# Designing a nanobody against a bacterial DNA repair methyltransferase

The target is a bacterial methylated-DNA--[protein]-cysteine S-methyltransferase: MKKYPPFYQKAWKACMTIPPGQTRSYKWLAARAGNPKAARAAAIAMKNNPFAPLVPCHRVIRSDGSLGGYSGPGGIKRKMRLLRKESQRKKSNQ

The starting nanobody, numbered sequentially like the target: QVQLVESGGGLVQVGGSLRLSCVVSGSTLSGALNGWYRQAPGKRREMVADILNKIYIDYAGSVKGRFTISRDNAKKTSYLQMNNVKPEDTGVYYCRLISYRVYWGQGTQVTVSS

Predicted structure:
Amino acid sequence: MKKYPPFYQKAWKACMTIPPGQTRSYKWLAARAGNPKAARAAAIAMKNNPFAPLVPCHRVIRSDGSLGGYSGPGGIKRKMRLLRKESQRKKSNQ
Amino acid sequence: QVQLVESGGGLVQVGGSLRLSCVVSGSTLSGALNGWYRQAPGKRREMVADILNKIYIDYAGSVKGRFTISRDNAKKTSYLQMNNVKPEDTGVYYCRLISYRVYWGQGTQVTVSS
Repeated sequence: MKKYPPFYQKAWKACMTIPPGQTRSYKWLAARAGNPKAARAAAIAMKNNPFAPLVPCHRVIRSDGSLGGYSGPGGIKRKMRLLRKESQRKKSNQ
Repeated sequence: QVQLVESGGGLVQVGGSLRLSCVVSGSTLSGALNGWYRQAPGKRREMVADILNKIYIDYAGSVKGRFTISRDNAKKTSYLQMNNVKPEDTGVYYCRLISYRVYWGQGTQVTVSS
């Protein structure tokens, strides 16, 4: 069994805390994973995420608010679809 | 303090055209997921169109071929061109942006008269 680096595991765990209908930046993710200067490494961890959608990497975006990329099956189109679906789920807010 | 302000709504005859605008402030429009939604009286809000860029655009089946979403990133403005409108297109049209959070505009009324 191949182990992923501890930084990736921390980044994936932090990613799992992002609620549906919300997003966080790769910079935020890097900080939560223990290295706030490692935003590119956090992006690579999201690219290599083997647990989508349980680890919801589609909820991680660039610091300027742009979606960035998505390496999962279906690419950026799937990221759009997942975020759209979550934006339509209304409980108590909106 | 993201704000979305829709405009361009009003009365339009069946078969006519109307262009809606959504001005975004407090966030980038470029690279963010922007969409138009609509709600008729007594119905749920439904997706009309979503755009990420010129390649990744999605439309509801009921408007495909009649409506076009576009944007001007320099003006931070999203557009919905509505052509060949039908009575079923009547409703309040909302601009939505997915960025740090989901943001909605106040809505603009479109009424299709026969």

None of these binders has been made or tested, so every structure and every effect on binding is a prediction.

1. What does S99D/Y100D do to CDR3? In the starting design, our first parent, both residues hydrogen-bond to the target's T23, and Y100 also lies against S63 and G65, bonding to the S63 backbone. The pair is predicted to impair binding. The variant has no reliable placement on the target, perhaps because a surface that accommodated an aromatic ring is poorly suited to small, charged side chains. The parent stays.

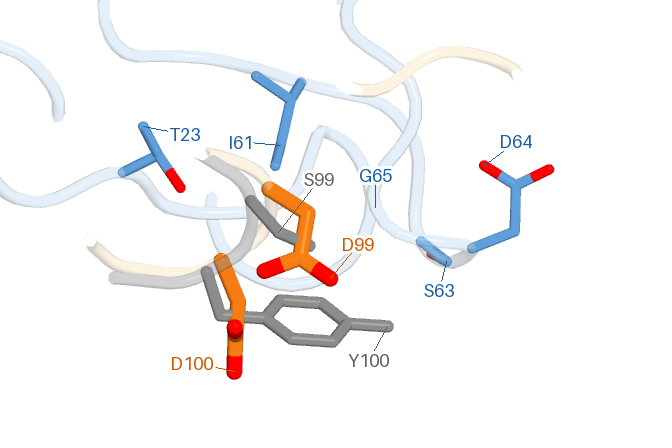
S99D/Y100D overlaid on the parent's pose near target residues T23, S63 and G65, with old side chains gray, new ones orange and the target's residues blue. In every panel, a dashed line is a polar contact in that particular model; some don't hold up in repeat predictions, and the text doesn't count them.

2. How does R96K fare? This CDR3 arginine only grazes R84 and S87 on a target helix. The lysine version scores below the parent and is dropped. Its position on the target is uncertain, and such faint original contacts do not explain why a replacement that preserves the charge should matter.

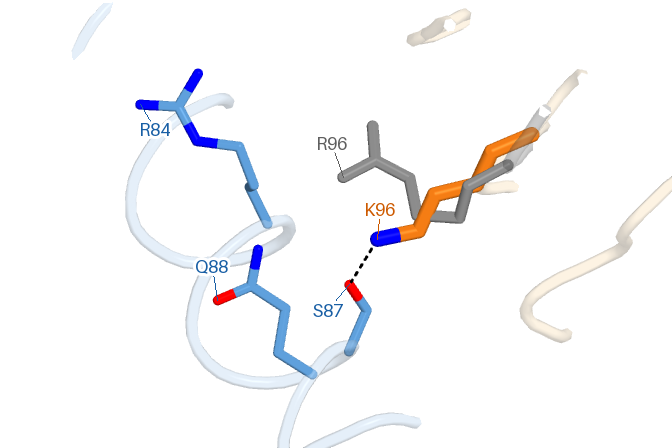
R96K beside the target's R84, S87 and Q88.

3. What happens with D50L? In CDR2, D50 rests against the target's R84 and forms a salt bridge with it. Leucine is predicted to impair binding, so aspartate stays. No dependable complex emerges. Leucine is similar in size but cannot pair with arginine's positive charge, which suggests that the salt bridge helps anchor the nanobody.

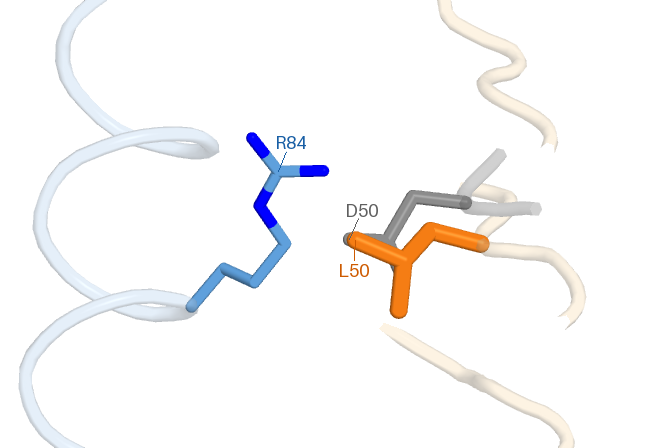
D50L and the target's R84.

4. What comes of L33F/I57L? L33 in CDR1 sits against the target's hydrophobic L67 and M80, while I57 in CDR2 makes no consistent contact. The variant scores about level with the parent and is not adopted. F33 meets the same partners, L57 stays clear of the target, and the binder's D58 loses some packing against R84. The patch seems able to take a larger hydrophobic side chain without rewarding it.

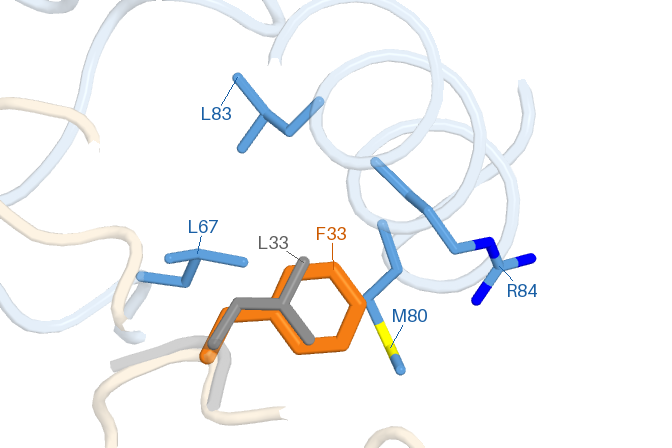
L33F among target residues L67, M80, L83 and R84.

5. What is the effect of S30N/D50N? S30 in CDR1 just brushes the target's S66, and D50 carries the salt bridge to R84. Together the replacements score below the parent, which is retained. The model cannot place this variant with confidence. Asparagine has nearly the shape of aspartate without its charge, so the result agrees with trial 3 in suggesting that charge matters at position 50, although S30N may contribute.

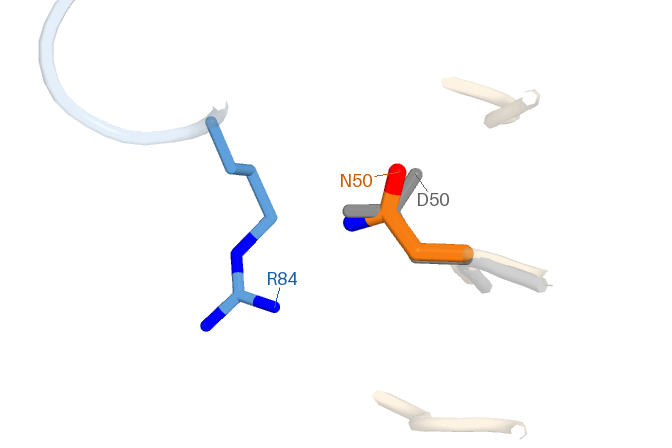
D50N next to the target's R84.

6. How does the parent respond to I98Q? I98 in CDR3 leans on L83 and S87 of the target helix. Glutamine is predicted to impair binding here and is set aside. There is no trustworthy pose to inspect, but this parent may depend on the isoleucine's nonpolar contact to hold CDR3 against the helix.

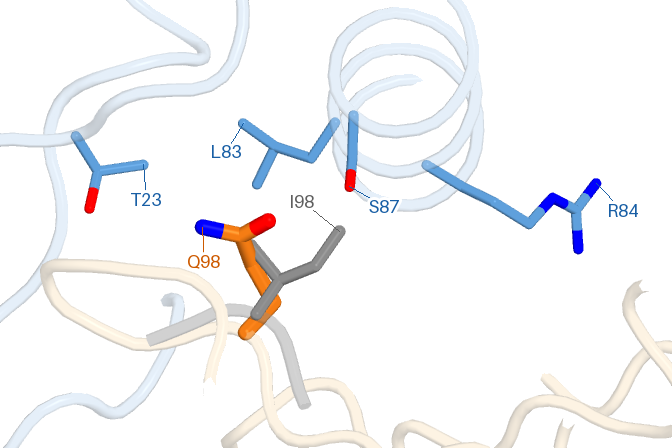
I98Q with the target's T23, L83, R84 and S87.

7. What does I55D/Y56N do in CDR2? I55 has no lasting contact with the target, whereas Y56 lies across its I76, K77 and M80. The pair is predicted to improve binding and becomes the parent. D55 sits just within reach of K77, and N56 keeps K77 and M80 but leaves I76. Elsewhere on the binder, D58 gains a salt bridge to K77 while losing packing against R84, and Y100 bonds to the target's D64 backbone. A less bulky, more acidic loop probably suits this positively charged helix, though neither replacement can be credited alone.

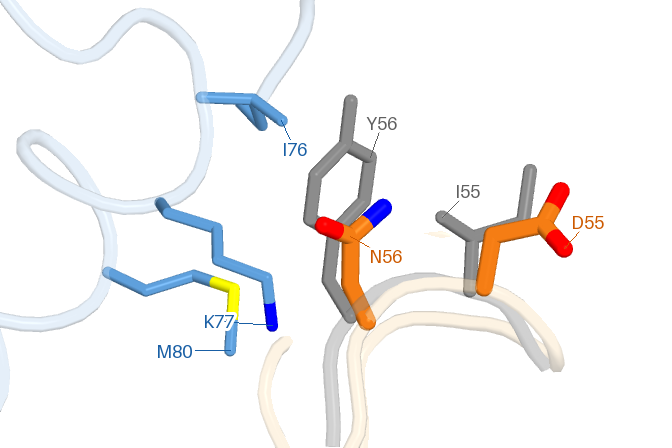
I55D/Y56N facing the target's I76, K77 and M80.

8. What follows from L52A? This CDR2 leucine touches the target's L67, I76 and M80. Alanine scores above the parent and is carried forward. Of those partners A52 keeps only M80, but other binder residues adjust: L33 reaches L83, N56 trades M80 for I76, and the I57 backbone hydrogen-bonds to K77. Y100 gives up its contact with D64. Trimming the side chain may let the surrounding loops settle more comfortably against the helix, even though the leucine looked well matched to its hydrophobic partners.

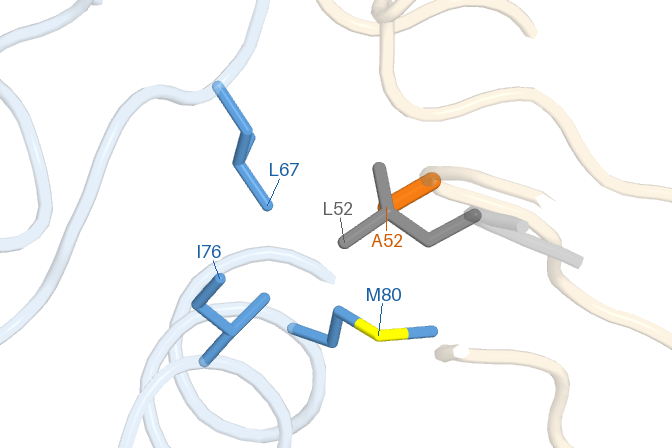
L52A near the target's L67, I76 and M80.

9. How does S99T/Y100F play out in CDR3? In the current parent, both residues use their backbones to hydrogen-bond with the target's T23, and Y100 also touches R24. Binding is predicted to improve, making this the new parent. T99 keeps its bond and adds contact with G65. F100 loses its bond but spreads across R24, S25, I61, S63 and G65, while the binder's Y37 and V102 let go of the target's Q88 and G21. Threonine's extra methyl group and a ring without a hydroxyl plausibly fit these loops more snugly, but their contributions are not separated.

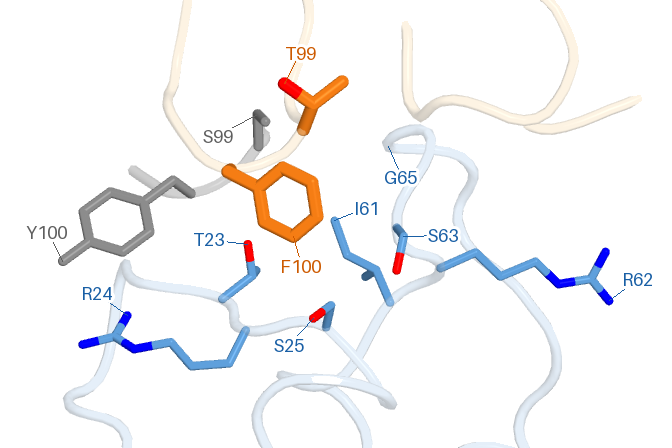
S99T/Y100F against the target loops that carry T23, R24, S25, I61, S63 and G65.

10. What difference does D58E make? D58 in CDR2 now forms salt bridges with the target's R81 and R84. Predicted binding is essentially unchanged, and the parent stands. Glutamate keeps those bridges and adds packing against R81, but the binder's I57 loses its backbone bond to K77. Either acid appears able to reach the arginines.

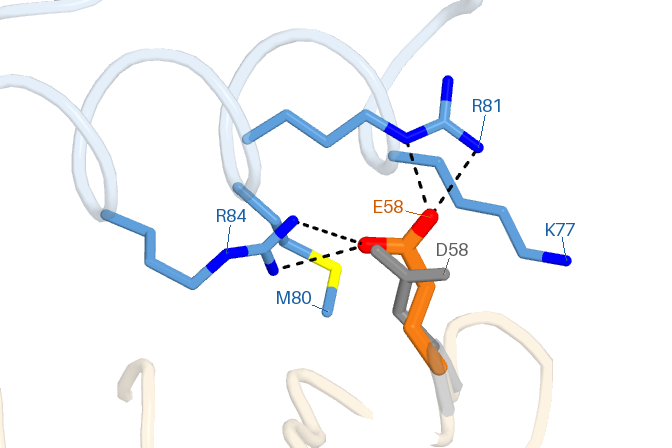
D58E with the target's K77, M80, R81 and R84.

11. What about N56Y/F100L? N56 in CDR2 touches the target's I76 and K77, and F100 in CDR3 covers R24, S25, I61, S63 and G65. The variant scores far below the parent and is discarded. Y56 holds only I76, and nearby the I57 bond to K77 and the D58 bridge to R81 disappear. L100 gains a backbone bond to T23 but no longer reaches S63 or G65, while the binder's L33 picks up L67. Tyrosine may crowd CDR2, leucine may cover too little of the target loops, or both.

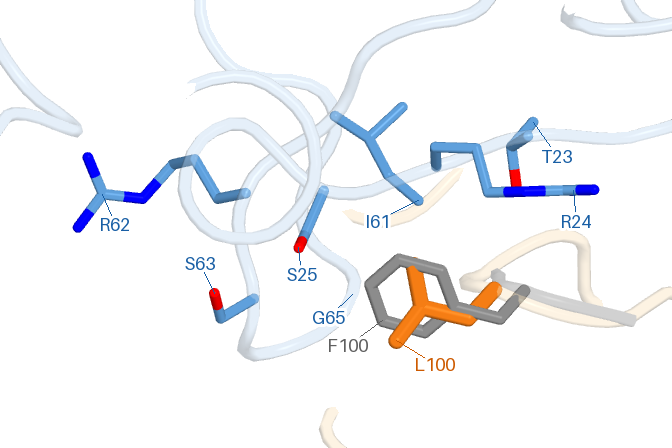
F100L beside the target's T23, R24, S25, I61, S63 and G65.

12. Where does L33I/R96F lead? L33 in CDR1 contacts the target's M80, and R96 in CDR3 sits at the edge of R84 and S87. The combination is predicted to impair binding severely, so the parent is kept. No convincing pose is found. Isoleucine branches close to the backbone and may fit poorly against M80, while phenylalanine puts a nonpolar ring near polar residues. Either could be responsible.

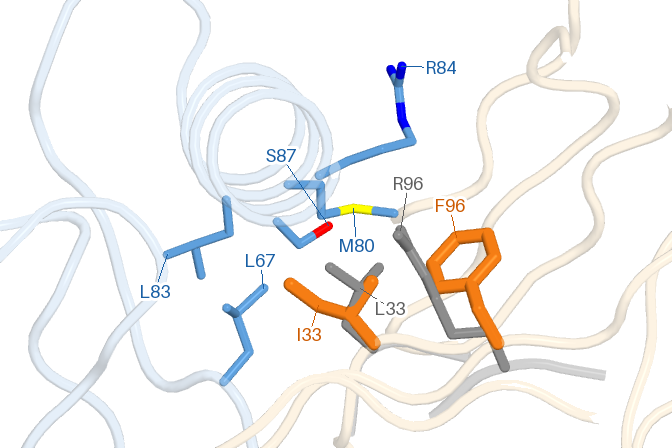
L33I/R96F with target residues L67, M80, L83, R84 and S87.

13. What does I98Q do in the present parent? By now I98 makes only glancing contact with the target's G65, L83 and S87. This time the replacement scores above the parent and is adopted. Q98 rests against L83, the binder's L33 regains L67, and F100 adds contact with T23. The contrast with trial 6 suggests that the intervening changes left isoleucine with little to contribute, so that a longer, more flexible side chain can now fit better. A replacement's value can depend on the rest of the design.

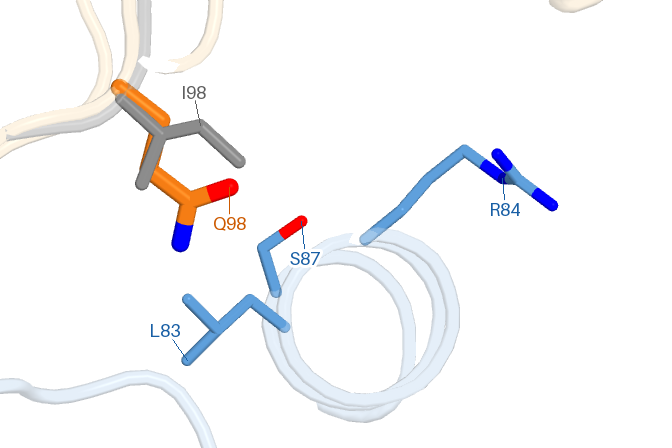
I98Q alongside the target's L83, R84 and S87.

14. How does D58Y compare? The CDR2 aspartate pairs with the target's R81 and R84. Tyrosine is predicted to impair binding and is not kept. Y58 merely skims R84, and the salt bridges from this position are gone. An aromatic ring can stack with arginine, but here it seems a poor substitute for a negative charge.

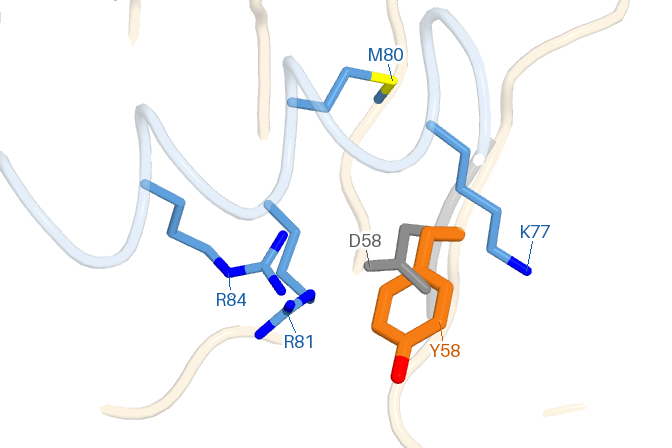
D58Y near the target's K77, M80, R81 and R84.

15. What results from S30N/L33P/T99L? In CDR1, S30 lightly touches the target's S66, and L33 lies against L67 and M80. In CDR3, T99 bonds to T23 through its backbone and contacts G65. This variant falls far below the parent in score and is dropped. Its binding geometry is unresolved. Proline could distort the backbone and shorten the hydrophobic contact, and leucine could be too large beside G65, but the trial cannot single out a cause.

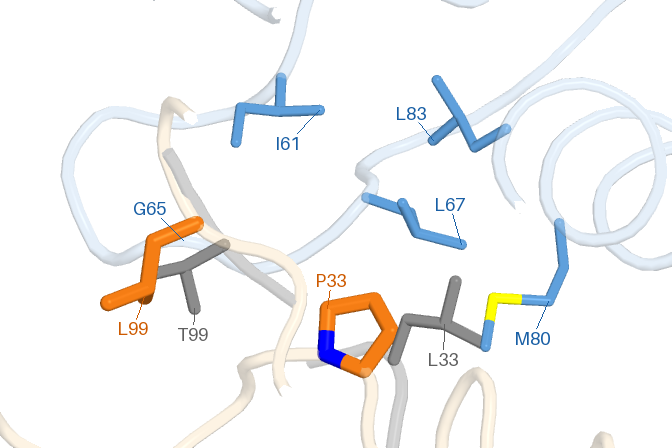
L33P and T99L with the target's I61, G65, L67, M80 and L83.

16. What does D58E do now that the parent carries Q98? D58 still bridges to the target's R81 and R84. Once again the variant scores about the same as the parent, which remains in place. E58 preserves the bridges and adds packing against R81. Together with trial 14, this suggests that charge matters more than length here.

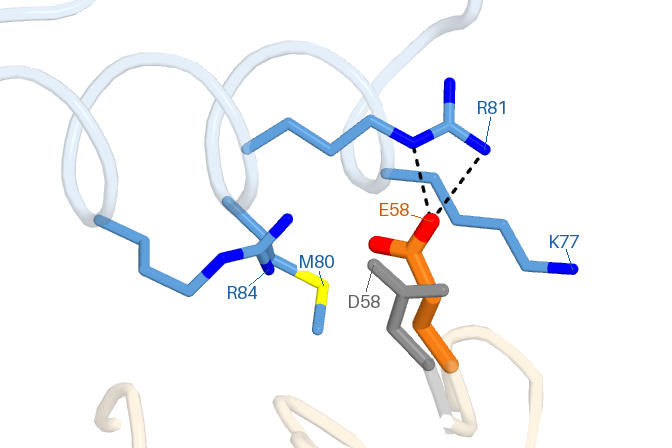
D58E facing the target helix at K77, M80, R81 and R84.

17. What happens with A32K/A52G/D58E? A32 in CDR1 has only marginal contact with the target's G65, S66 and L67. In CDR2, A52 touches M80, and D58 pairs with R81 and R84. The combination is predicted to improve binding and is kept. K32 lies along G65 and S66 and hydrogen-bonds to the D64 backbone, although the binder's T28 loses touch with D64. G52 only grazes L67 and M80, while neighboring N53 now meets I76 and bonds to the target's G68 backbone. E58 keeps the salt bridges and rests against R81. Since D58E alone made little difference, the gain probably involves lysine's reach, the room left by glycine, or both.

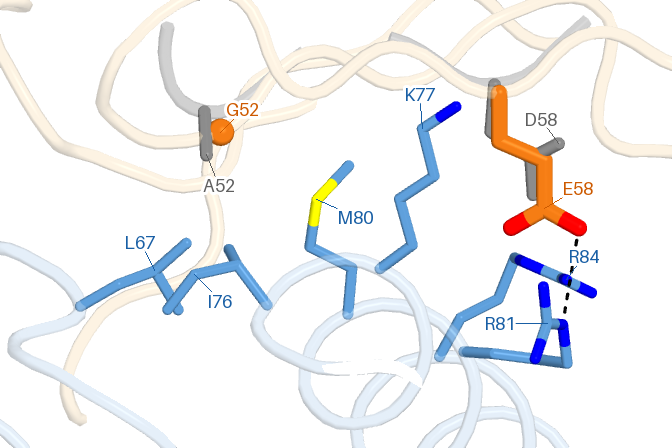
A52G and D58E with the target's L67, I76, K77, M80, R81 and R84.

The design from trial 17 is the best overall and is predicted to bind far better than the starting nanobody. It carries A32K/L52G/I55D/Y56N/D58E/I98Q/S99T/Y100F, and its modelled interface is a confident one.

Its sequence is: QVQLVESGGGLVQVGGSLRLSCVVSGSTLSGKLNGWYRQAPGKRREMVADIGNKDNIEYAGSVKGRFTISRDNAKKTSYLQMNNVKPEDTGVYYCRLQTFRVYWGQGTQVTVSS

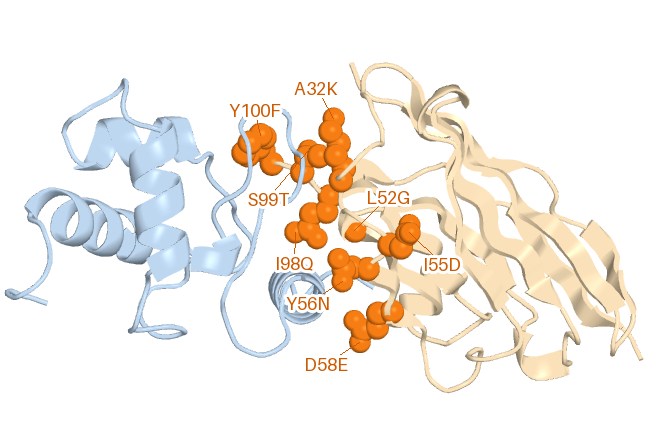
The whole final complex, with the target pale blue, the binder pale orange and side chains that differ from the start shown as orange spheres.

What does this target want from a binder? Along its positively charged helix, the predictions favor acidic side chains: aspartate at binder position 50 for R84, and aspartate or glutamate at 58 for R81 and R84. Framework residues Y37 and M47 also flank R84. The hydrophobic patch of L67, M80 and L83 is served by the binder's L33, with phenylalanine apparently tolerated. Nearby, the favored CDR2 has a small residue at 52 and the D55/N56 pair, with N53 and N56 meeting the target's I76.

On the target's loops, the predictions favor T99 with an aromatic F100, which together bond to T23 and cover the surface from R24 and S25 to I61, S63 and G65. CDR1 adds hydrogen bonds to the target's backbone, from G31 to L67 and from K32 to D64. R96, which finally bonds to the target's S87, is best retained, while Q98 against L83 is favored only in the later design.

The predictions argue against removing the charge at 50 or 58, restoring bulk at 52, or making both 99 and 100 acidic. Tyrosine at 56 combined with leucine at 100 is strongly disfavored. Isoleucine or proline at 33 also deserves caution, although each was tried only alongside other replacements.